Fitting a minibinder to a hemerythrin family protein

The surface this binder covers is a mostly helical patch on a hemerythrin family protein from an Acidimicrobiales bacterium. It mixes aromatic and aliphatic side chains with polar and charged ones, and takes in a short loop. The binder, 92 residues long, lays its second and fourth helices against it. All structures and binding effects here are computed, not measured.

The target sequence: MAFLDWTTQYDLGVTSMDAQHKALVASMNALHARAEAGAPGDELLRLVDSLADLTQRHFAAEEEHMERIGFPGLTSHKGIHVTLLDKLATHRADVAAKGAPDEKFFAFRRFWLTSHITGIDTKYAEHGAKATVAAAR

The starting binder: MRDRLERLLEQVLDDPDNALPLMRPILRLLFRMARRREFDDDDEEERFIERFKELVEELYRRGRIDDSDRRFMRDYADYMLDDVRRRRRERQ

Folding the sequences together gives this model.
């Protein structure tokens, strides 16, 4: 059973960010599948670390995109990214101590991925689209 | 959706042992309503977001959520408030 199935509701219309969001979901699905299969703790922790690296690089690229398009919410969005990275570090410590991610780990990550994309990231996608339309006039 | 948002906000106070699982649907509903423009106006949207923030701080003060969840929820609410207030200023 997948952690999260990608659907078009998550598409922002920003090709590079959509691709990166899909990669994040795929990485979470891979971790979930290995955890369900009872994979060894060191493998699971390596997957968590790989996911953390992917997340950090994604946030950096997303912030660069927001800066490039002049998104007025950039500072607030960066703050959300800092808080998320702090939460992910707490989760990593829990996985290291327990030997595997638990259901609370996956429930939180499902919540923030879907809510962040559909509730927060859509704002910069809308801004970029408006800027493109305004310039064409 | 406004009525459902009201019920969820009240339910958290009535069931403090189950606060965190209820706070996430509330935040999700706030985002959905803002995206779909289901609030009557910017003032209503702001009032619901402020109520959510007050609830987050109260639950933290009561020890029902930890600092990590508190900061996460507060930052999302503050992001929404910055957006509402910016939209209002741009209409002036």
């Amino acid at each position: 059973m997948a952690f999260l199935d990608w659907t078009t509701q998550y598409d922002l219309g920003v090709t590079s960010m959509d691709a990166q969001h899909k990669a994040l979901v795929a990485s979470m699905n891979a971790l979930h599948a290995r955890a369900e299969a009872g994979a060894p703790g060191d493998e699971l922790l390596r997957l968590v670390d790989s996911l953390a690296d992917l997340t950090q690089r994604h946030f950096a690229a997303e912030e660069e995109h927001m800066e490039r398009i002049g998104f007025p919410g950039l500072t607030s969005h960066k703050g959300i990214h800092v808080t998320l990275l702090d939460k992910l570090a707490t989760h990593r410590a829990d996985v290291a101590a327990k030997g595997a991610p638990d259901e609370k780990f996956f429930a939180f990550r499902r919540f923030w991925l879907t809510s962040h994309i559909t509730g927060i990231d859509t704002k910069y996608a809308e801004h970029g689209a408006k800027a493109t339309v305004a310039a064409a006039r | 959706m406004r009525d459902r948002l009201e019920r969820l906000l009240e339910q958290v106070l009535d069931d403090p042992d189950n606060a965190l699982p209820l706070m996430r649907p509330i935040l999700r509903l706030l985002f959905r309503m803002a995206r779909r423009r289901e609030f009557d106006d910017d003032d209503e949207e702001e009032r619901f977001i402020e109520r959510f923030k007050e609830l987050v701080e109260e639950l933290y003060r009561r020890g029902r959520i930890d600092d990590s969840d508190r900061r996460f929820m507060r930052d999302y609410a503050d992001y929404m408030l910055d957006d509402v207030r910016r939209r209002r200023r741009e209409r002036q």

Each variant makes one or more replacements in the binder and is compared with the parent sequence, the best design up to that point.

Engineered into the starting binder, Y76E, Y79F and R87F are predicted to loosen binding. In the parent sequence, Tyr76 hydrogen bonds to the target's His116, Tyr79 to the backbone of its Ile120, and both lie against its Ile80. The binder's Arg87 sits near the like-charged target Lys123. The variant has no reliable pose, though putting glutamate against greasy side chains is a plausible cost.

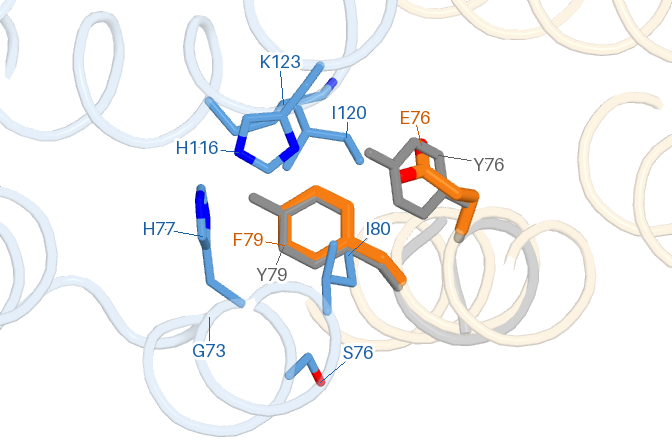
Y79F and Y76E near the target's Ile80, His116 and Ile120, with old side chains gray, new ones orange and target residues blue. These views use one predicted model apiece and draw its polar contacts as dashes; the description keeps to bonds found in a majority of the models.

The next change is L20E, R24M and Y79F, and the predicted hold is far tighter. On the second helix, Glu20 forms a salt bridge with the target's Lys104, where leucine had no steady contact. Met24 meets the target's Phe108 and Phe111 as arginine did, but without a charge. Phe79 gives up the hydrogen bond and still rests on the target's Ser76, Ile80 and Ile120. The credit cannot be divided, and all three enter the parent sequence.

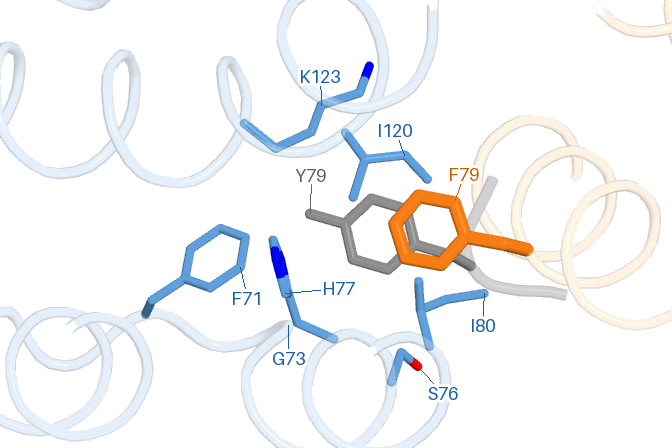
Y79F beside the target's Ser76, Ile80 and Ile120.

With F72M, predicted affinity falls. Phe72, on the binder's fourth helix, spans the target's Thr83, Leu84, Lys87, Phe108 and Phe111. Methionine reaches only Lys87 and Phe108, suggesting that in this setting the flexible chain leaves nonpolar surface uncovered.

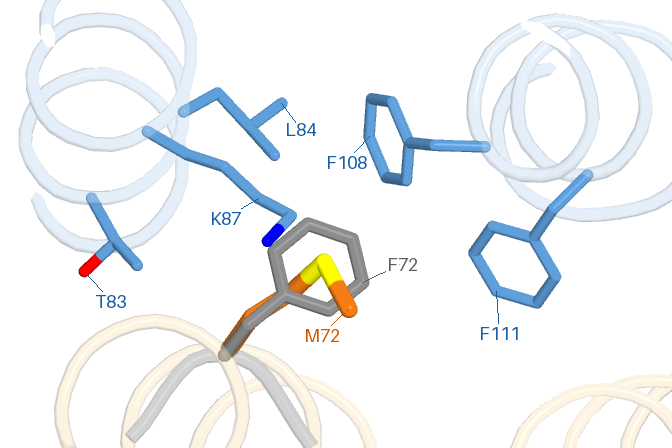
F72M among the target's Leu84, Lys87, Phe108 and Phe111.

R35F also loosens binding in the prediction. Arg35, on the second helix, both leans on the target's Thr118 and hydrogen bonds to it. Phenylalanine keeps the touch but cannot make the bond, which may explain the loss.

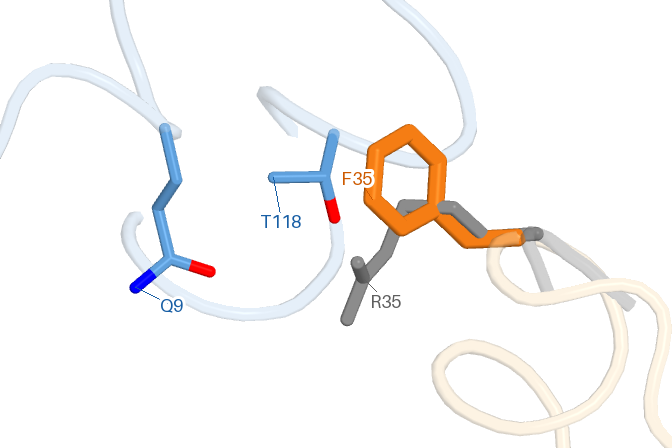
R35F with the target's Thr118 and Gln9.

For L27M, R28M and F72Y together, the modelled hold is looser. Both methionines stay on the target's Phe111, like the residues they replace. Tyr72 keeps the target's Lys87 and Phe108 but leaves Thr83, Leu84 and Phe111. That makes it a suspect, although the methionines could contribute.

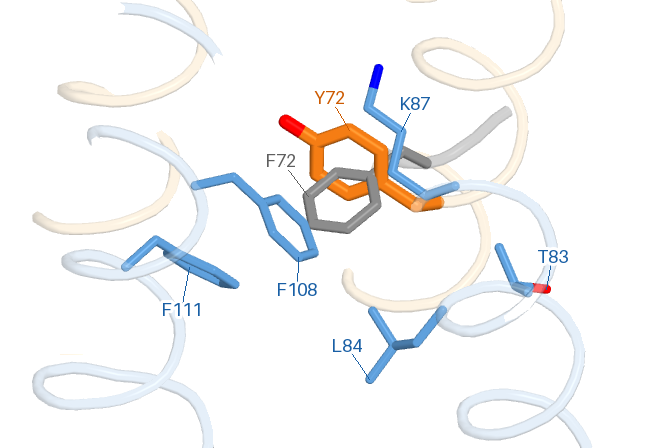
F72Y near the target's Leu84, Phe108 and Phe111.

Pairing E20Y with F72V lowers predicted affinity. Tyr20 finds nothing to replace the salt bridge to the target's Lys104, and the short Val72 misses the target's Leu84 and Phe111. The binder's Arg35 also comes off the target's Thr118, so several losses may add up.

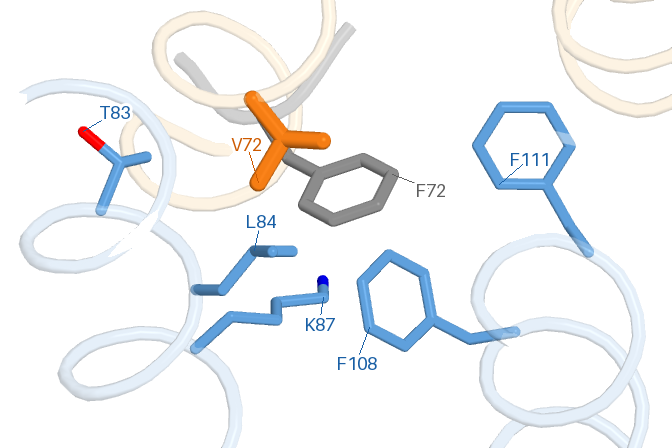
F72V facing the target's Thr83, Lys87 and Phe108.

F72L is predicted to preserve binding. Leucine lets go of the target's Lys87 and Phe111 but keeps Thr83, Leu84 and Phe108. An aromatic ring therefore seems optional, and covering Leu84 may matter more. With no gain, the parent sequence keeps Phe72.

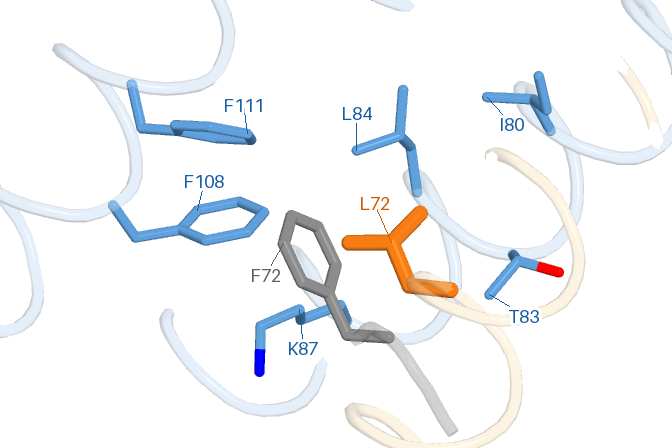
L72 from the F72L replacement beside the target's Thr83, Leu84 and Phe108.

Combine R28D, F31W and F72Y, and the computed hold is far looser. In the parent sequence all three positions touch the target's Phe111, with Phe31 also covering its Ser115, Gly119 and Ile120. No dependable pose emerges. A short carboxylate at 28 may be a poor substitute for arginine's long chain against an aromatic ring.

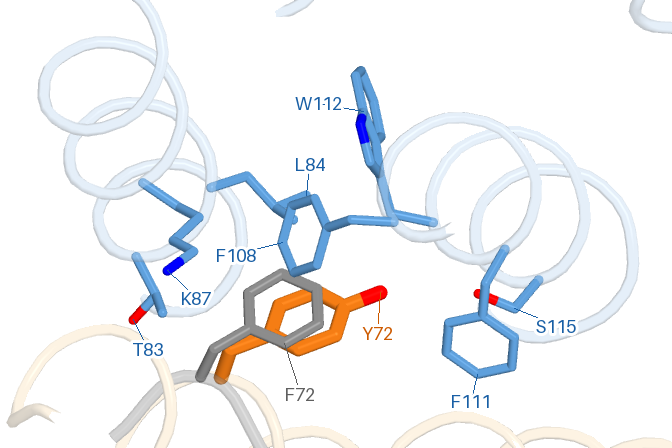
F72Y with the target's Phe108, Phe111 and Trp112.

D66E with F72I sends predicted affinity down. Binder position 66, in a loop, only grazes the target's Lys87 with either acid. Ile72, like valine, loses the target's Leu84 and Phe111, perhaps because branching close to the backbone limits its reach.

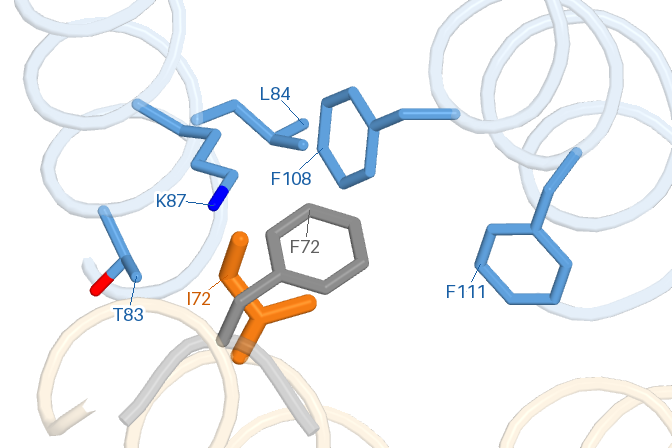
F72I near the target's Thr83, Leu84 and Lys87.

R28Q, D69E and R71W are predicted to loosen binding sharply. In the parent sequence, Arg28 lies on the target's Phe111, Asp69 pairs with its Lys87 and Lys104, and Arg71 just brushes its Asp86. The variant cannot be placed with confidence, so its contacts offer no explanation.

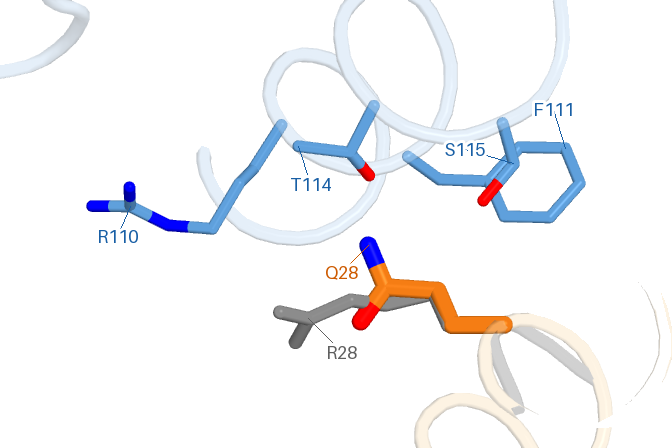
R28Q, with the variant laid onto the parent's pose, near the target's Arg110 and Phe111.

Under S68R, the modelled hold is looser. Ser68, on the fourth helix, hydrogen bonds to the target's Lys87, whereas arginine bonds to and rests on its Thr90. The new contact apparently does not pay, possibly because it brings a positive charge near that lysine.

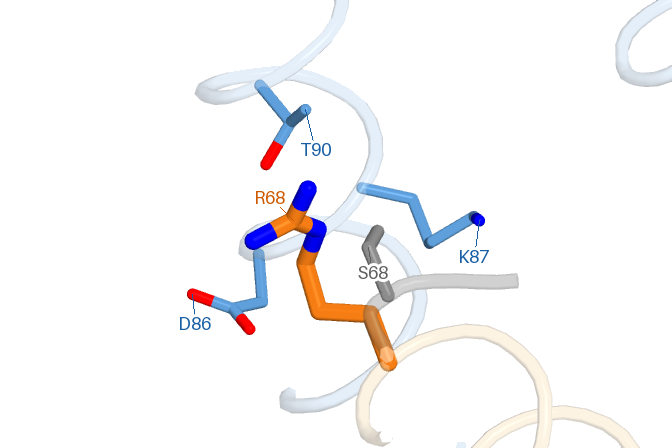
S68R beside the target's Asp86, Lys87 and Thr90.

F31W and D66A leave predicted affinity about level. Trp31 keeps the target's Phe111, Ser115 and Gly119 but loses Ile120, while Ala66 gives up a faint touch on the target's Lys87. The larger ring seems tolerated without being useful, and neither replacement is kept.

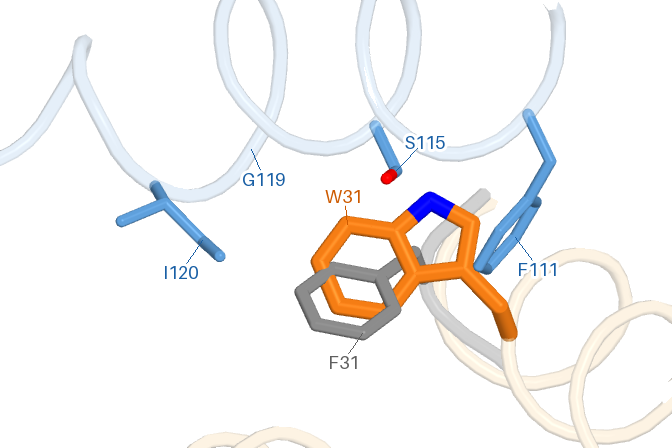
F31W over the target's Phe111, Ser115 and Gly119.

F31I is predicted to tighten binding. Isoleucine also keeps the target's Phe111, Ser115 and Gly119 and loses Ile120, so its own contacts do not explain the gain. The compact side chain may let the helices settle differently: the binder's Asp75 now touches the target's Ile80, and Phe79 reaches the target's Phe71 and Lys123. Ile31 joins the parent sequence.

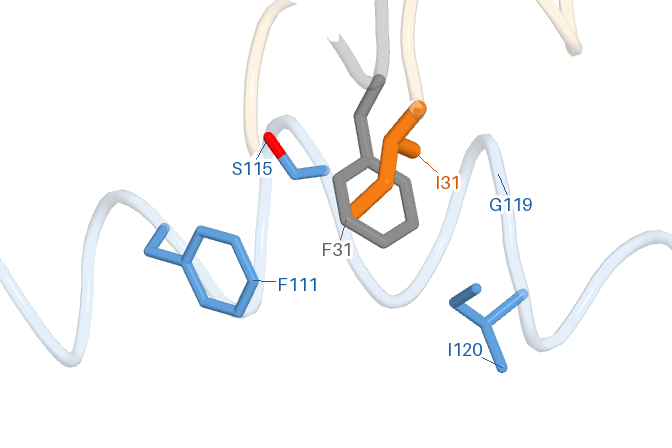
F31I over the target's Phe111, Ser115 and Gly119.

With L27M, R35W and R71Y, the computed hold is far looser. The parent sequence has Leu27 on the target's Phe111, Arg35 on its Thr118 and Arg71 in a salt bridge with its Asp86. Tyrosine cannot supply that charge, but without a trustworthy pose the cause stays open.

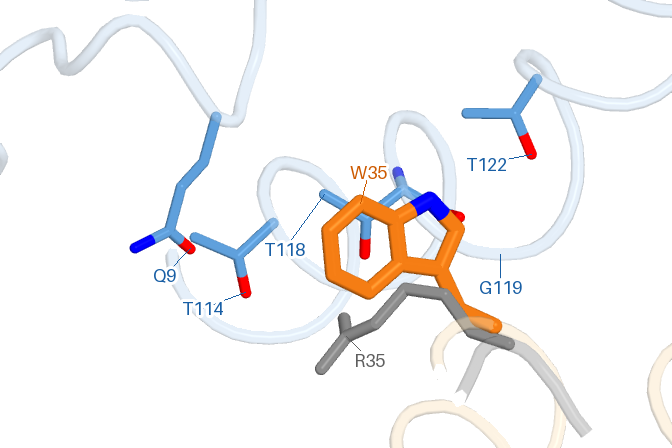
R35W near the target's Thr114, Thr118 and Gly119.

Predicted affinity drops steeply with L27Y, R28L and R86S. The first two alter the binder's cover over the target's Phe111. The third removes an arginine that lies against the target's loop residue Pro72 and hydrogen bonds to its backbone, a reach serine is unlikely to match. Again the pose is uncertain.

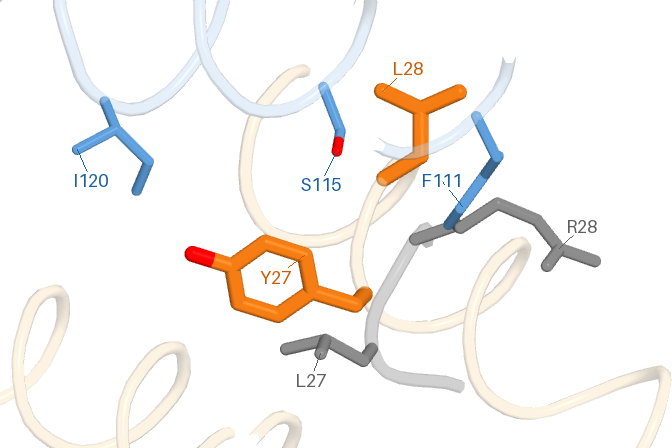
R28L and L27Y around the target's Phe111 and Ser115.

R71E and D83A are predicted to loosen binding greatly. The binder's Arg71 had paired with the target's Asp86, and its Asp83 with the target's Lys123. There is no firm pose to inspect, but removing both salt bridges and setting acid against acid is a reasonable explanation.

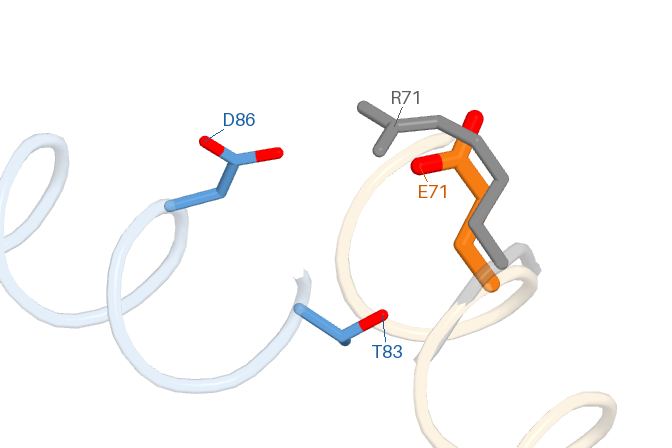
R71E next to the target's Thr83 and Asp86.

For F72Y with D75Q, the modelled hold is neither tighter nor looser. Tyr72 again touches only the target's Lys87 and Phe108. On the same helix, Gln75 trades aspartate's hydrogen bond to the target's Thr83 for packing along Gly79, Ile80 and Thr83. The binder's Tyr76 picks up the target's Leu84, which may offset tyrosine's withdrawal at 72. The parent sequence stays as it is.

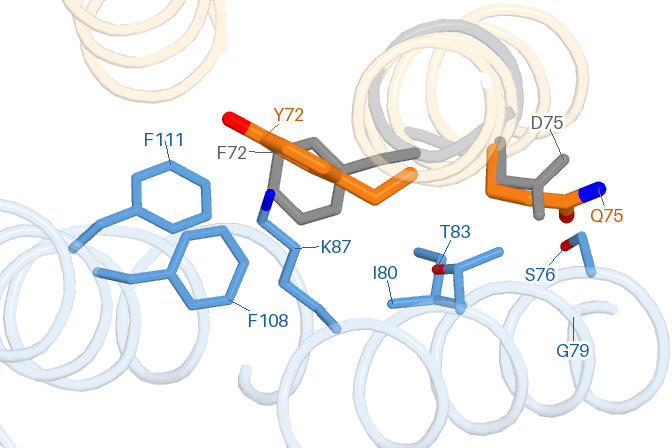
F72Y and D75Q along the target's Ile80, Thr83, Lys87 and Phe108.

F72M with D75A raises predicted affinity. Ala75 drops the hydrogen bond to the target's Thr83 and stays on Ile80. Met72 lacks phenylalanine's contact with the target's Phe111, but now holds Thr83 and Leu84 as well as Lys87 and Phe108, and the binder's Tyr76 also reaches Leu84. Methionine fared worse in an earlier parent, so its value seems to depend on its surroundings, perhaps Ala75 or Ile31. Both replacements are carried forward.

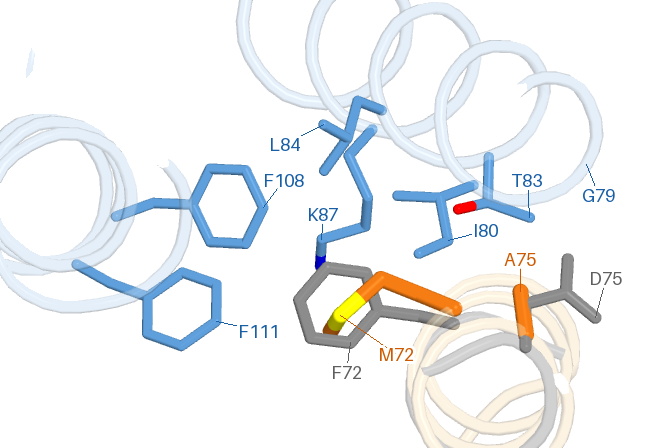
F72M and D75A against the target's Ile80, Thr83, Leu84 and Phe108.

D14N is predicted to preserve binding. This position on the binder's first helix makes no steady target contact with either side chain, which fits the lack of effect. Asp14 stays.

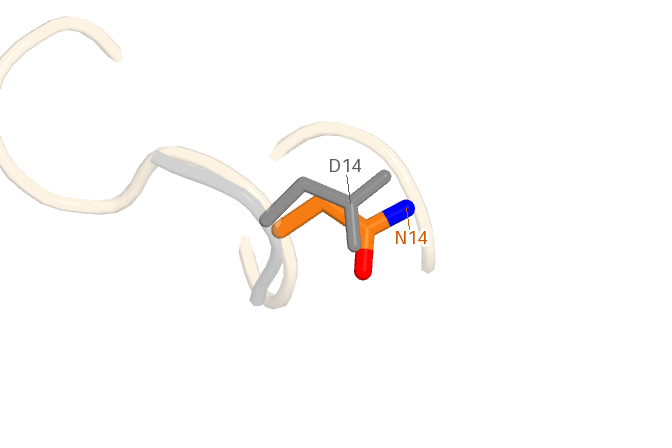
D14N, with no target residue close enough to draw.

The best design carries L20E, R24M, F31I, F72M, D75A and Y79F. It has a confidently modelled interface and is predicted to bind far better than the starting binder.

Its sequence: MRDRLERLLEQVLDDPDNAEPLMMPILRLLIRMARRREFDDDDEEERFIERFKELVEELYRRGRIDDSDRRMMRAYADFMLDDVRRRRRERQ

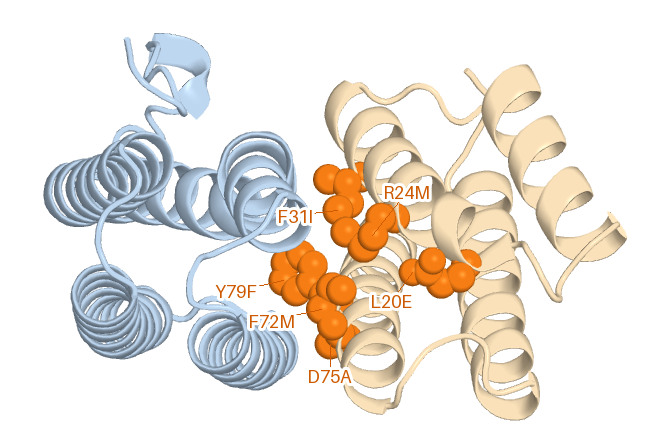
The whole final complex, with the target pale blue, the binder pale orange and the side chains that differ from the start as orange spheres.

The predictions favor a largely nonpolar center. On the binder's second helix, Met24, Leu27, Arg28 and Ile31 cover the target's Phe111, with isoleucine preferred to phenylalanine at 31. On the fourth, Met72 paired with a small Ala75, along with Tyr76 and Phe79, covers the target's Ile80, Leu84, Phe108 and Ile120, and Tyr76 hydrogen bonds to the target's His116. Position 72 wants a hydrophobic side chain that suits its neighbors: wherever a pose could be read, replacements there broke even or gained only when the target's Leu84 was covered from 72 or 76.

Around that center, the predictions favor matched charges and polar contacts: binder Asp69 with target Lys87, binder Arg71 with target Asp86, binder Asp83 with target Lys123, and binder Arg35 and Arg86 against the target's Thr118 and Pro72. Glu20 came with a large gain, though its salt bridge is absent from the final interface. They disfavor phenylalanine at binder position 35 and arginine at 68. Valine or isoleucine at 72, acids at 28, 71 or 76, and other departures from Leu27, Arg28 and Arg71 also look best avoided, with the caution that these were only tried alongside other replacements.